# Designing a minibinder against the Obg domain

The target is the Obg domain of the GTPase Obg from Treponema denticola.

Target sequence: VKFADESKIRVSSGKGGNGCIAFRREKYVPMGGPSGGDGGRGGDLIFEIRRNMRTLVHLRHKRVYKAKNGGGGEGSQRFGKKGDDCIIPLPPGCVIKDPETGKTILDFGDAEEGRFVFLKGGNGGWGNCHFKTSTNQAPKTALPGQEGETREIIVELNII

Starting binder sequence: QDLDEKLVSTKSFVKFMKENIDEMTPAMKKYLKIQKDEGTGVMTFKSAKETMKAFLEFLGKEDEAKALLEKFAKLQ

Structure prediction before any mutation:
Amino acid sequence: VKFADESKIRVSSGKGGNGCIAFRREKYVPMGGPSGGDGGRGGDLIFEIRRNMRTLVHLRHKRVYKAKNGGGGEGSQRFGKKGDDCIIPLPPGCVIKDPETGKTILDFGDAEEGRFVFLKGGNGGWGNCHFKTSTNQAPKTALPGQEGETREIIVELNII
Amino acid sequence: QDLDEKLVSTKSFVKFMKENIDEMTPAMKKYLKIQKDEGTGVMTFKSAKETMKAFLEFLGKEDEAKALLEKFAKLQ
Repeated sequence: VKFADESKIRVSSGKGGNGCIAFRREKYVPMGGPSGGDGGRGGDLIFEIRRNMRTLVHLRHKRVYKAKNGGGGEGSQRFGKKGDDCIIPLPPGCVIKDPETGKTILDFGDAEEGRFVFLKGGNGGWGNCHFKTSTNQAPKTALPGQEGETREIIVELNII
Repeated sequence: QDLDEKLVSTKSFVKFMKENIDEMTPAMKKYLKIQKDEGTGVMTFKSAKETMKAFLEFLGKEDEAKALLEKFAKLQ
């Protein structure tokens, strides 16, 4: 099989943001209830198949693609911002391979136009609001966001 | 070599937490299920450590954290 074009790139999804520890503060009240918001989800790494593309030339000049991390949670129950997705446009007929093993990960040979999530962003961490109980009205617990994924891949555009 | 940056399996971490921490709250169990079912499948050792410490501190078992973290680290 002859390749019309190929490129090795590094792709990453975003990390989720951390949850927040926060409390409502009111005059004359020593400790209010929890108000920490969750972190935002990290952005996805997405391939978008476009029929009007015919080459991988855009991958020659940019070889690192990273979706944005989610924002941290804030007080007043404000959620962190979801991280922006990273969208990599590709022509139909692409094959995604693992550079170390040579194995095919995805084959877009007969794919219709569309978006395909390759790497999911990490979940946002929980703020302290999730940990309120009848016996713990002011929890000091929040959780970190989940890491995204990073992979190196080879993108091949095949010809007949 | 920095252990905190090492990637660990989320499934392995969730299994370890369930096997080694007694009487987790419904919120903790829900969080672990979400991480196993909806997450990326990996996490840093640092993130696992921070989560385990947060759970143990909430349960009033912070003094157990060092031993449990050492036990988890040996499994990696």

All structures and binding effects here are model predictions, so experiments might show something different.

## Round 1: Thr10→Asn/Lys30→Leu

Would the binder bind better or worse after Thr10→Asn/Lys30→Leu?

Prediction: Worse, apparently. In the starting design, binder Thr10 in helix 1 grazes target Gln146, and binder Lys30 in helix 2 rests against target Trp126. The variant cannot be placed reliably on the target, so its contacts offer no explanation. The starting design remains the parent, the best design so far and the one that receives the next edits.

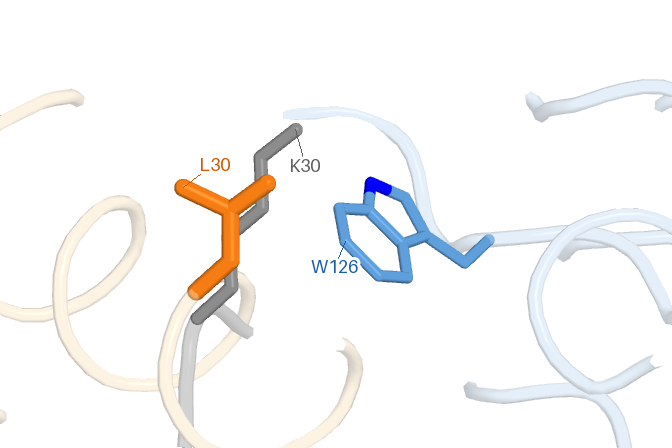
Lys30→Leu beside target Trp126, with the old side chain gray, the new one orange and the target blue. Throughout, dashed lines are the polar contacts of just the one model drawn; a bond that most other predictions lack is treated as absent in the text.

## Round 2: Ile34→Met/Phe55→Lys

Which binds more tightly, the Ile34→Met/Phe55→Lys variant or the parent?

Prediction: The parent, by far. Binder Ile34 in helix 2 only brushes target Asn123 and Trp126, whereas binder Phe55 in helix 3 lies against target Phe131 and Leu143. The variant has no dependable pose. Burying a charge among those hydrophobic side chains is a plausible cost, though the methionine may also contribute.

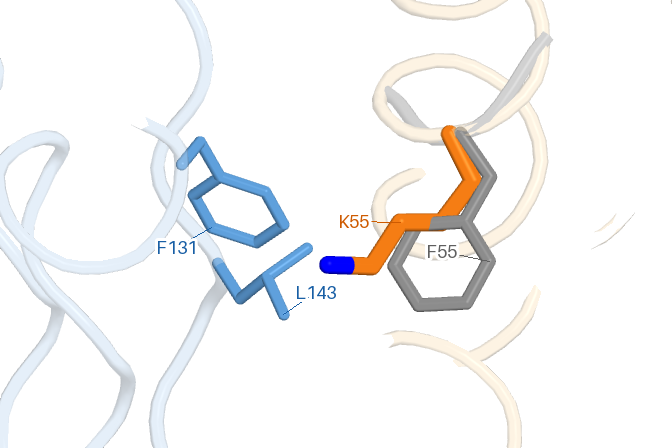
Phe55→Lys laid onto the parent's pose, with target Phe131 and Leu143.

## Round 3: Thr51→Lys/Phe58→Thr

Would the Thr51→Lys/Phe58→Thr variant bind more weakly than the parent, or more strongly?

Prediction: Much more weakly, most likely. In the parent's helix 3, Thr51 skims target Leu143 and Pro144, and Phe58 meets target Phe131. How the variant sits is uncertain, but a long, charged lysine and the loss of an aromatic ring could each suit this nonpolar patch poorly.

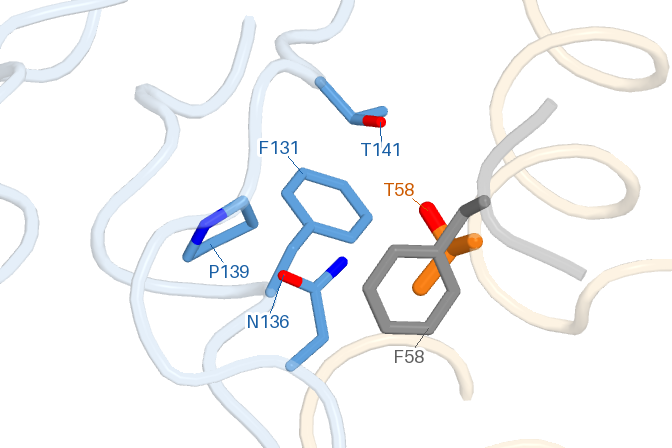
Phe58→Thr with target Phe131, Asn136, Pro139 and Thr141.

## Round 4: Lys30→Tyr/Thr44→Tyr

Is binding lost with Lys30→Tyr/Thr44→Tyr?

Prediction: Yes, binding declines, so the parent stays. Binder Lys30 leans on target Trp126, and binder Thr44 in strand 2 on target Glu147. Tyrosine may be too bulky at either site, but without a trustworthy model of the new complex that is a guess.

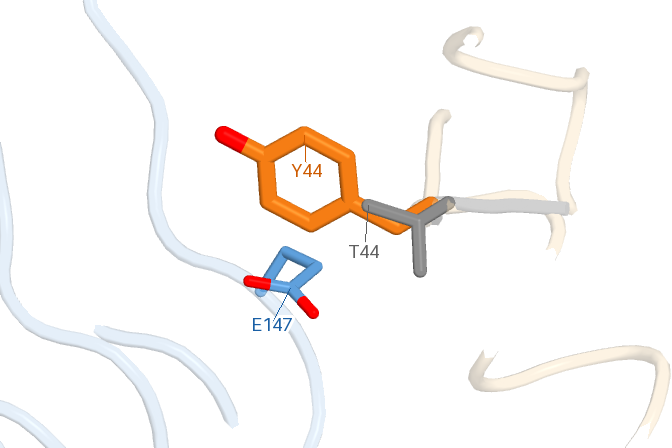
Thr44→Tyr laid onto the parent's pose, with target Glu147.

## Round 5: Glu50→Asp/Phe55→Asn

Put plainly, does Glu50→Asp/Phe55→Asn help or harm binding?

Prediction: It harms binding. In the parent's helix 3, Glu50 contacts target Pro144 and Phe55 covers target Phe131 and Leu143. The variant's contacts are unresolved. Both replacements are short and polar, so they probably offer these residues less nonpolar surface.

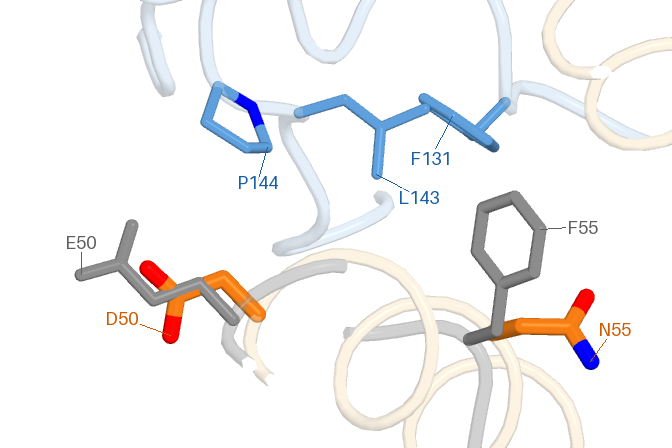
Glu50→Asp/Phe55→Asn with target Phe131, Leu143 and Pro144.

## Round 6: Lys30→Arg/Gln35→Met

Would binding be better or worse after Lys30→Arg/Gln35→Met?

Prediction: Neither; it should be similar, and the parent is retained. Binder Arg30, long and positively charged like lysine, keeps the contact with target Trp126. Binder Gln35 in helix 2 only grazes target Asn123 and Gln146, and methionine still grazes the latter, so little changes at the interface.

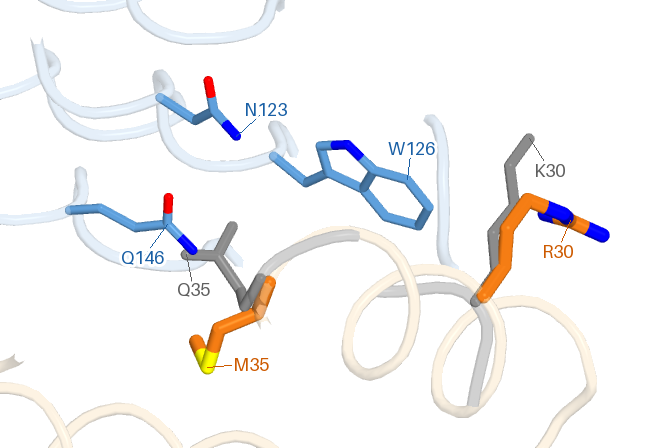
Lys30→Arg/Gln35→Met with target Asn123, Trp126 and Gln146.

## Round 7: Tyr31→Ile/Thr40→His

Compare the Tyr31→Ile/Thr40→His variant with the parent: which binds more tightly?

Prediction: The parent, by a wide margin. Binder Tyr31 in helix 2 nestles against target Trp126 and Leu143. Binder Thr40, in a loop, contacts target Lys120, Gln146 and Glu149, and hydrogen-bonds to Gln146 and the Glu147 backbone. No reliable pose emerges for the variant. Removing the tyrosine ring, crowding the loop with histidine, or both could be responsible.

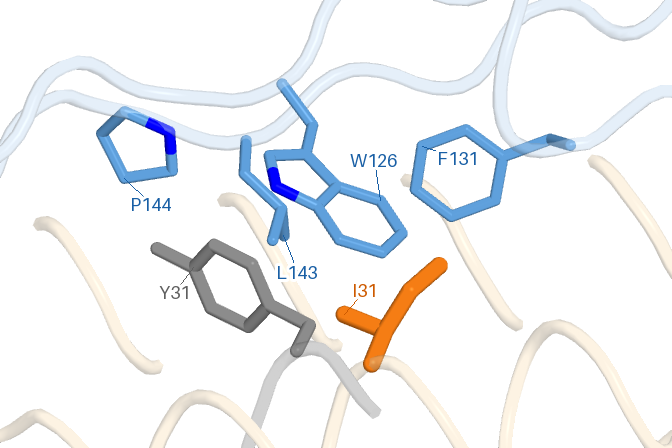
Tyr31→Ile with target Trp126, Phe131, Leu143 and Pro144.

## Round 8: Gly41→Gln/Thr44→Gln

Would Gly41→Gln/Thr44→Gln make binding weaker or stronger?

Prediction: Far weaker, most likely. The parent's loop residue Gly41 lightly touches target Gln146, and its Thr44 sits against target Glu147. Glycine permits backbone shapes that other residues resist, so glutamine might distort the loop. The variant's placement is too uncertain to confirm this or to separate the edits.

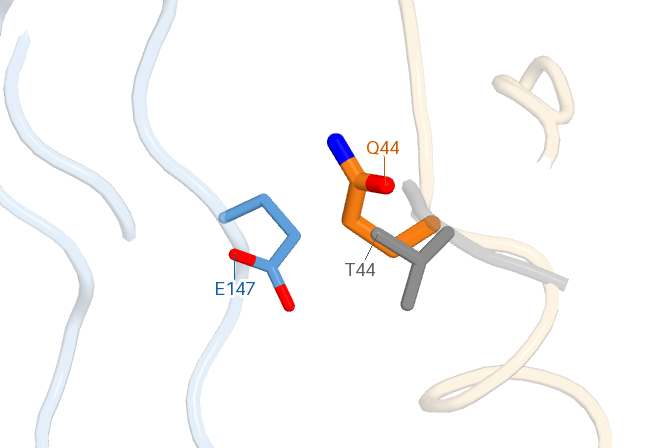
Thr44→Gln laid onto the parent's pose, with target Glu147.

## Round 9: Glu38→Tyr/Glu50→Ser

Is binding lost with Glu38→Tyr/Glu50→Ser?

Prediction: No, it is roughly preserved, and the parent stays. Binder loop residue Glu38 hydrogen-bonds through its backbone to target Lys120. Tyrosine instead lies against target Arg41, Lys120 and Asn123, bonding to Arg41 and the Gly121 backbone. Binder Ser50 keeps the contact with target Pro144.

Elsewhere, binder Thr40 gains a hydrogen bond to target Glu149, binder Ser47 bonds to the target's Glu147 backbone, and binder Phe58 reaches target Thr141. Added contacts evidently need not improve predicted binding.

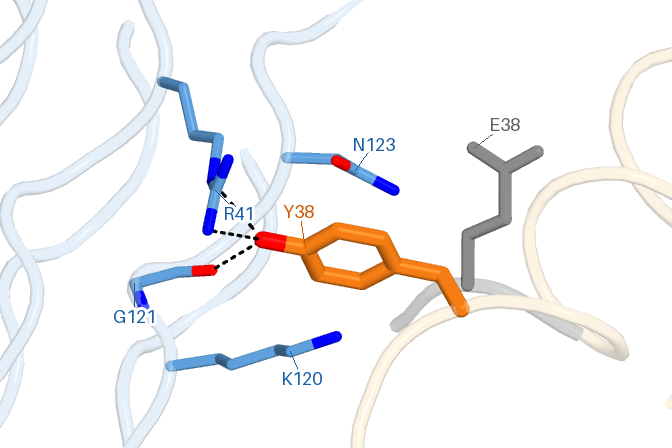
Glu38→Tyr with target Arg41, Lys120, Gly121 and Asn123.

## Round 10: Tyr31→Leu/Phe58→Gln

Does Tyr31→Leu/Phe58→Gln help or harm binding?

Prediction: It harms binding greatly. The edits remove the parent's ring at position 31, against target Trp126 and Leu143, and its ring at 58, against target Phe131. The variant finds no convincing placement. Broad aromatic faces seem to suit this surface, though neither edit is tested alone.

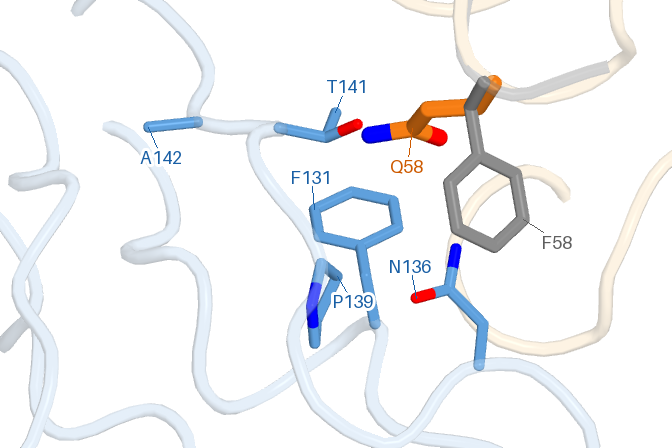
Phe58→Gln laid onto the parent's pose, with target Phe131, Asn136, Pro139, Thr141 and Ala142.

## Round 11: Thr40→Ser/Val42→Lys

Which binds more tightly, the Thr40→Ser/Val42→Lys variant or the parent?

Prediction: The variant, by far, and it becomes the parent. Binder Ser40 gives up threonine's packing but keeps the hydrogen bonds to target Gln146 and Glu147, and adds a backbone-to-backbone bond with target Gly121. In binder strand 2, Val42 only skims target Gln146 and Glu147, whereas Lys42 pairs its backbone with that of Glu147.

Binder Leu7 now meets target Glu147, binder Ala27 replaces Lys30 against target Trp126, and the backbone of binder Ile34 bonds to target Asn123. The edits may together let the backbones settle closer. Lysine shows no salt bridge, so charge pairing is not an evident explanation.

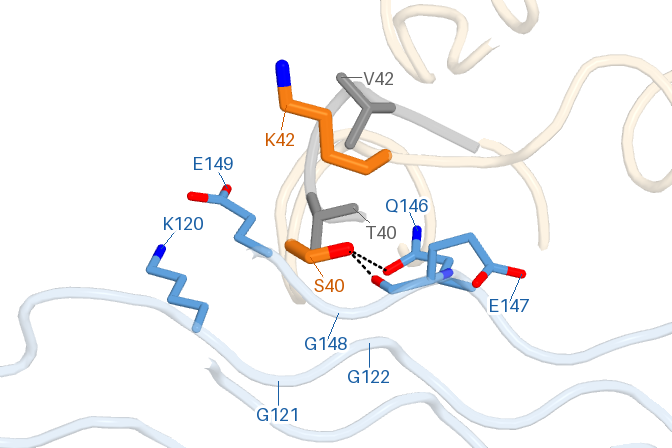
Thr40→Ser/Val42→Lys with target Lys120 to Gly122 and Gln146 to Glu149.

## Round 12: Thr10→Val/Glu38→Thr

Would Thr10→Val/Glu38→Thr make binding weaker or stronger?

Prediction: Stronger, most likely, and both edits carry forward. Binder Val10 packs against target Gln146, which threonine only brushes. Binder Glu38 has just glancing contact with target Arg41, Asn123 and Gln146 in this parent, while Thr38 hydrogen-bonds to Asn123 through both backbone and side chain. The methyl replacing a hydroxyl at 10 and the short hydroxyl side chain at 38 could each improve the fit.

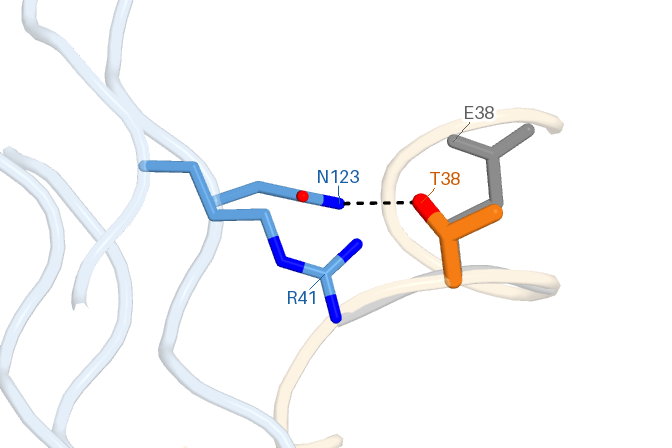
Glu38→Thr with target Arg41 and Asn123.

## Round 13: Val10→Asn/Met28→Ile

Is binding lost with Val10→Asn/Met28→Ile?

Prediction: Yes, it declines sharply, and the parent stays. Binder Asn10 trades valine's packing against target Gln146 for a hydrogen bond. In binder helix 2, Met28 grazes target Trp126, while Ile28 has no lasting target contact.

Binder Gln35 gains a bond to target Asn123, but loses its bond to the target's Gly124 backbone and its own backbone's bond to target Gln146. The bond from binder Ile34 to target Asn123 also goes. The new hydrogen bonds seem not to repay the disturbed network.

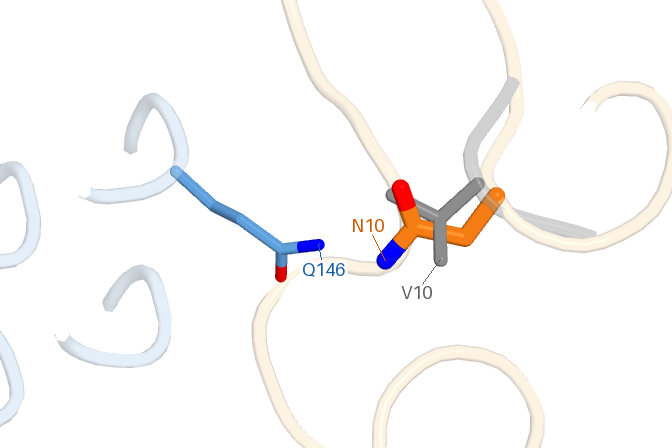
Val10→Asn with target Gln146.

## Round 14: Tyr31→Val/Thr38→Leu

Put plainly, does Tyr31→Val/Thr38→Leu help or harm binding?

Prediction: It harms binding severely, so neither edit is kept. Valine lacks the ring that binder Tyr31 lays against target Trp126 and Leu143, and leucine lacks the hydroxyl that binder Thr38 offers target Asn123. Either loss could matter, although the variant's own contacts cannot be established.

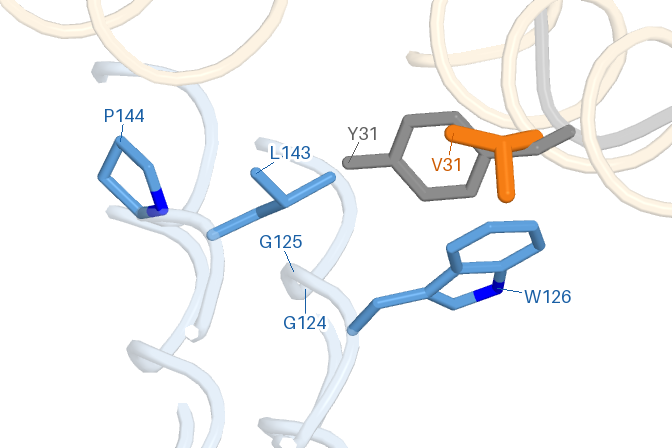
Tyr31→Val laid onto the parent's pose, with target Gly124, Gly125, Trp126, Leu143 and Pro144.

## Round 15: Gln35→Leu/Gly39→Glu

Would the binder bind better or worse after Gln35→Leu/Gly39→Glu?

Prediction: Much worse, apparently, and the parent stays. Binder Leu35 still lies against target Gln146 but loses glutamine's hydrogen bonds to it and to the target's Gly124 backbone. Binder Gly39, in the loop, only skims the target around Lys120, with which Glu39 forms a salt bridge.

The binder also shifts. Its Lys30 and Ile34 meet target Trp126 and its Glu50 meets target Pro144, while its Leu7, Val10 and Ala27 lose their packing. The salt bridge appears not to compensate. Methionine at 35 may be tolerated in round 6 because that parent's glutamine lacks these hydrogen bonds.

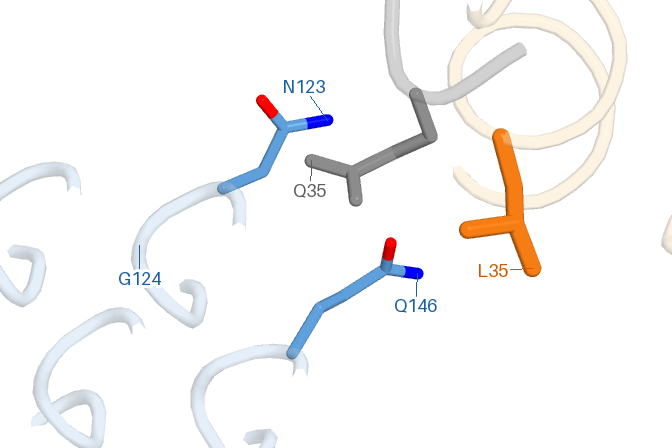
Gln35→Leu with target Asn123, Gly124 and Gln146.

## Round 16: Met28→Asp/Ser40→Asn

Compare the Met28→Asp/Ser40→Asn variant with the parent: which binds more tightly?

Prediction: The parent, by far. Binder Ser40 hydrogen-bonds to target Gly121, Gln146 and Glu147, in a space that may be too tight for asparagine. Aspartate at binder position 28 could also put a charge near target Trp126. Both ideas are tentative, since the variant's pose is unresolved.

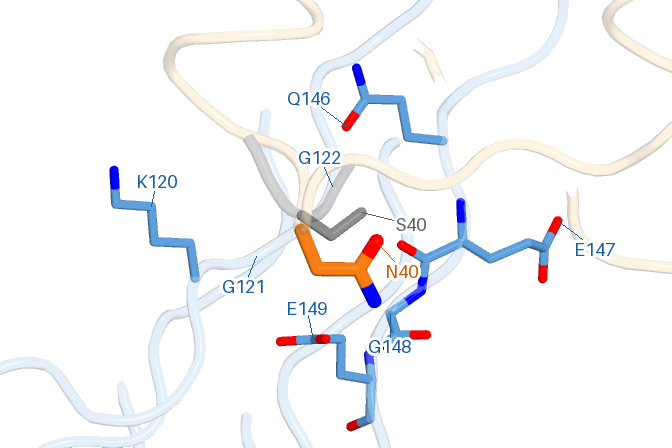
Ser40→Asn laid onto the parent's pose, with target Lys120 to Gly122 and Gln146 to Glu149.

## Round 17: Glu5→Gly/Glu50→Ile

Would Glu5→Gly/Glu50→Ile make binding weaker or stronger?

Prediction: Stronger, most likely, and both edits are kept. The parent's Glu50 hardly reaches target Leu143 and Pro144, whereas Ile50 settles against Pro144, whose nonpolar ring suits a hydrophobic partner. Binder position 5, in a loop, has no persistent target contact before or after. Isoleucine offers the visible explanation, but an indirect effect of glycine cannot be excluded.

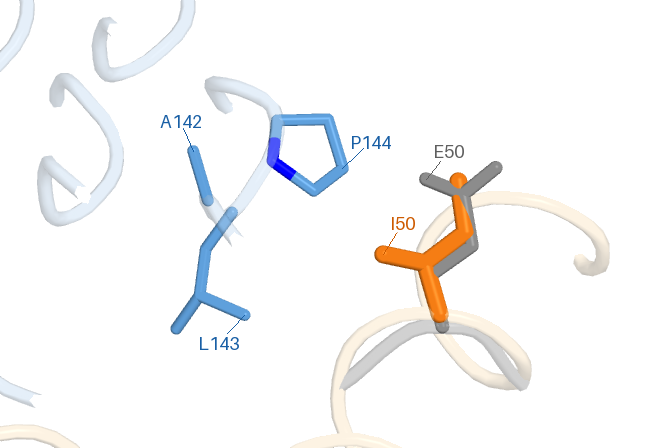
Glu50→Ile with target Ala142, Leu143 and Pro144.

## What this target wants from a binder

The best design comes from round 17 and carries Glu5→Gly/Thr10→Val/Glu38→Thr/Thr40→Ser/Val42→Lys/Glu50→Ile. It is predicted to bind far better than the start, with a confidently modelled interface.

Final binder sequence: QDLDGKLVSVKSFVKFMKENIDEMTPAMKKYLKIQKDTGSGKMTFKSAKITMKAFLEFLGKEDEAKALLEKFAKLQ

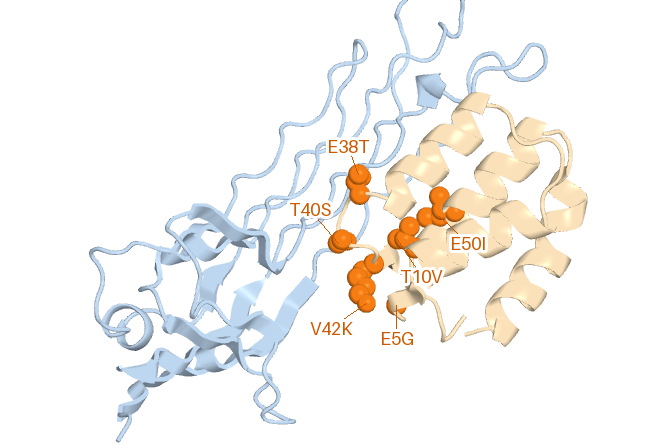
The final complex, with the target pale blue, the binder pale orange and side chains that differ from the start as orange spheres.

Because the edits come in pairs, preferences at single positions are inferences. The predictions favor aromatic cover for the target's hydrophobic patch: binder Tyr31 on target Trp126 and Leu143, binder Phe55 on both of those and target Phe131, and binder Phe58 on target Phe131 and Thr133. Smaller binder residues fill in around them, namely Ala27, Thr51 and Ala54, with Ser47 and the nonpolar Ile50 against target Pro144.

Along the target's loops at Gly121 to Gly124 and Gln146 to Glu147, the predictions favor close hydrogen bonding, much of it through backbone. On the binder, that means glutamine at 35, small hydroxyl side chains at 38 and 40, glycine retained at 39 and 41, and backbone pairing at Lys42, with Leu7, Val10 and Thr44 packing alongside.

The predictions argue against replacing the binder's aromatic rings, even with aliphatic side chains, and against larger residues at 39 to 41 or 44, asparagine at 10 and lysine at 51. They favor preserving the existing hydrogen-bond network over adding a bond or salt bridge at its expense.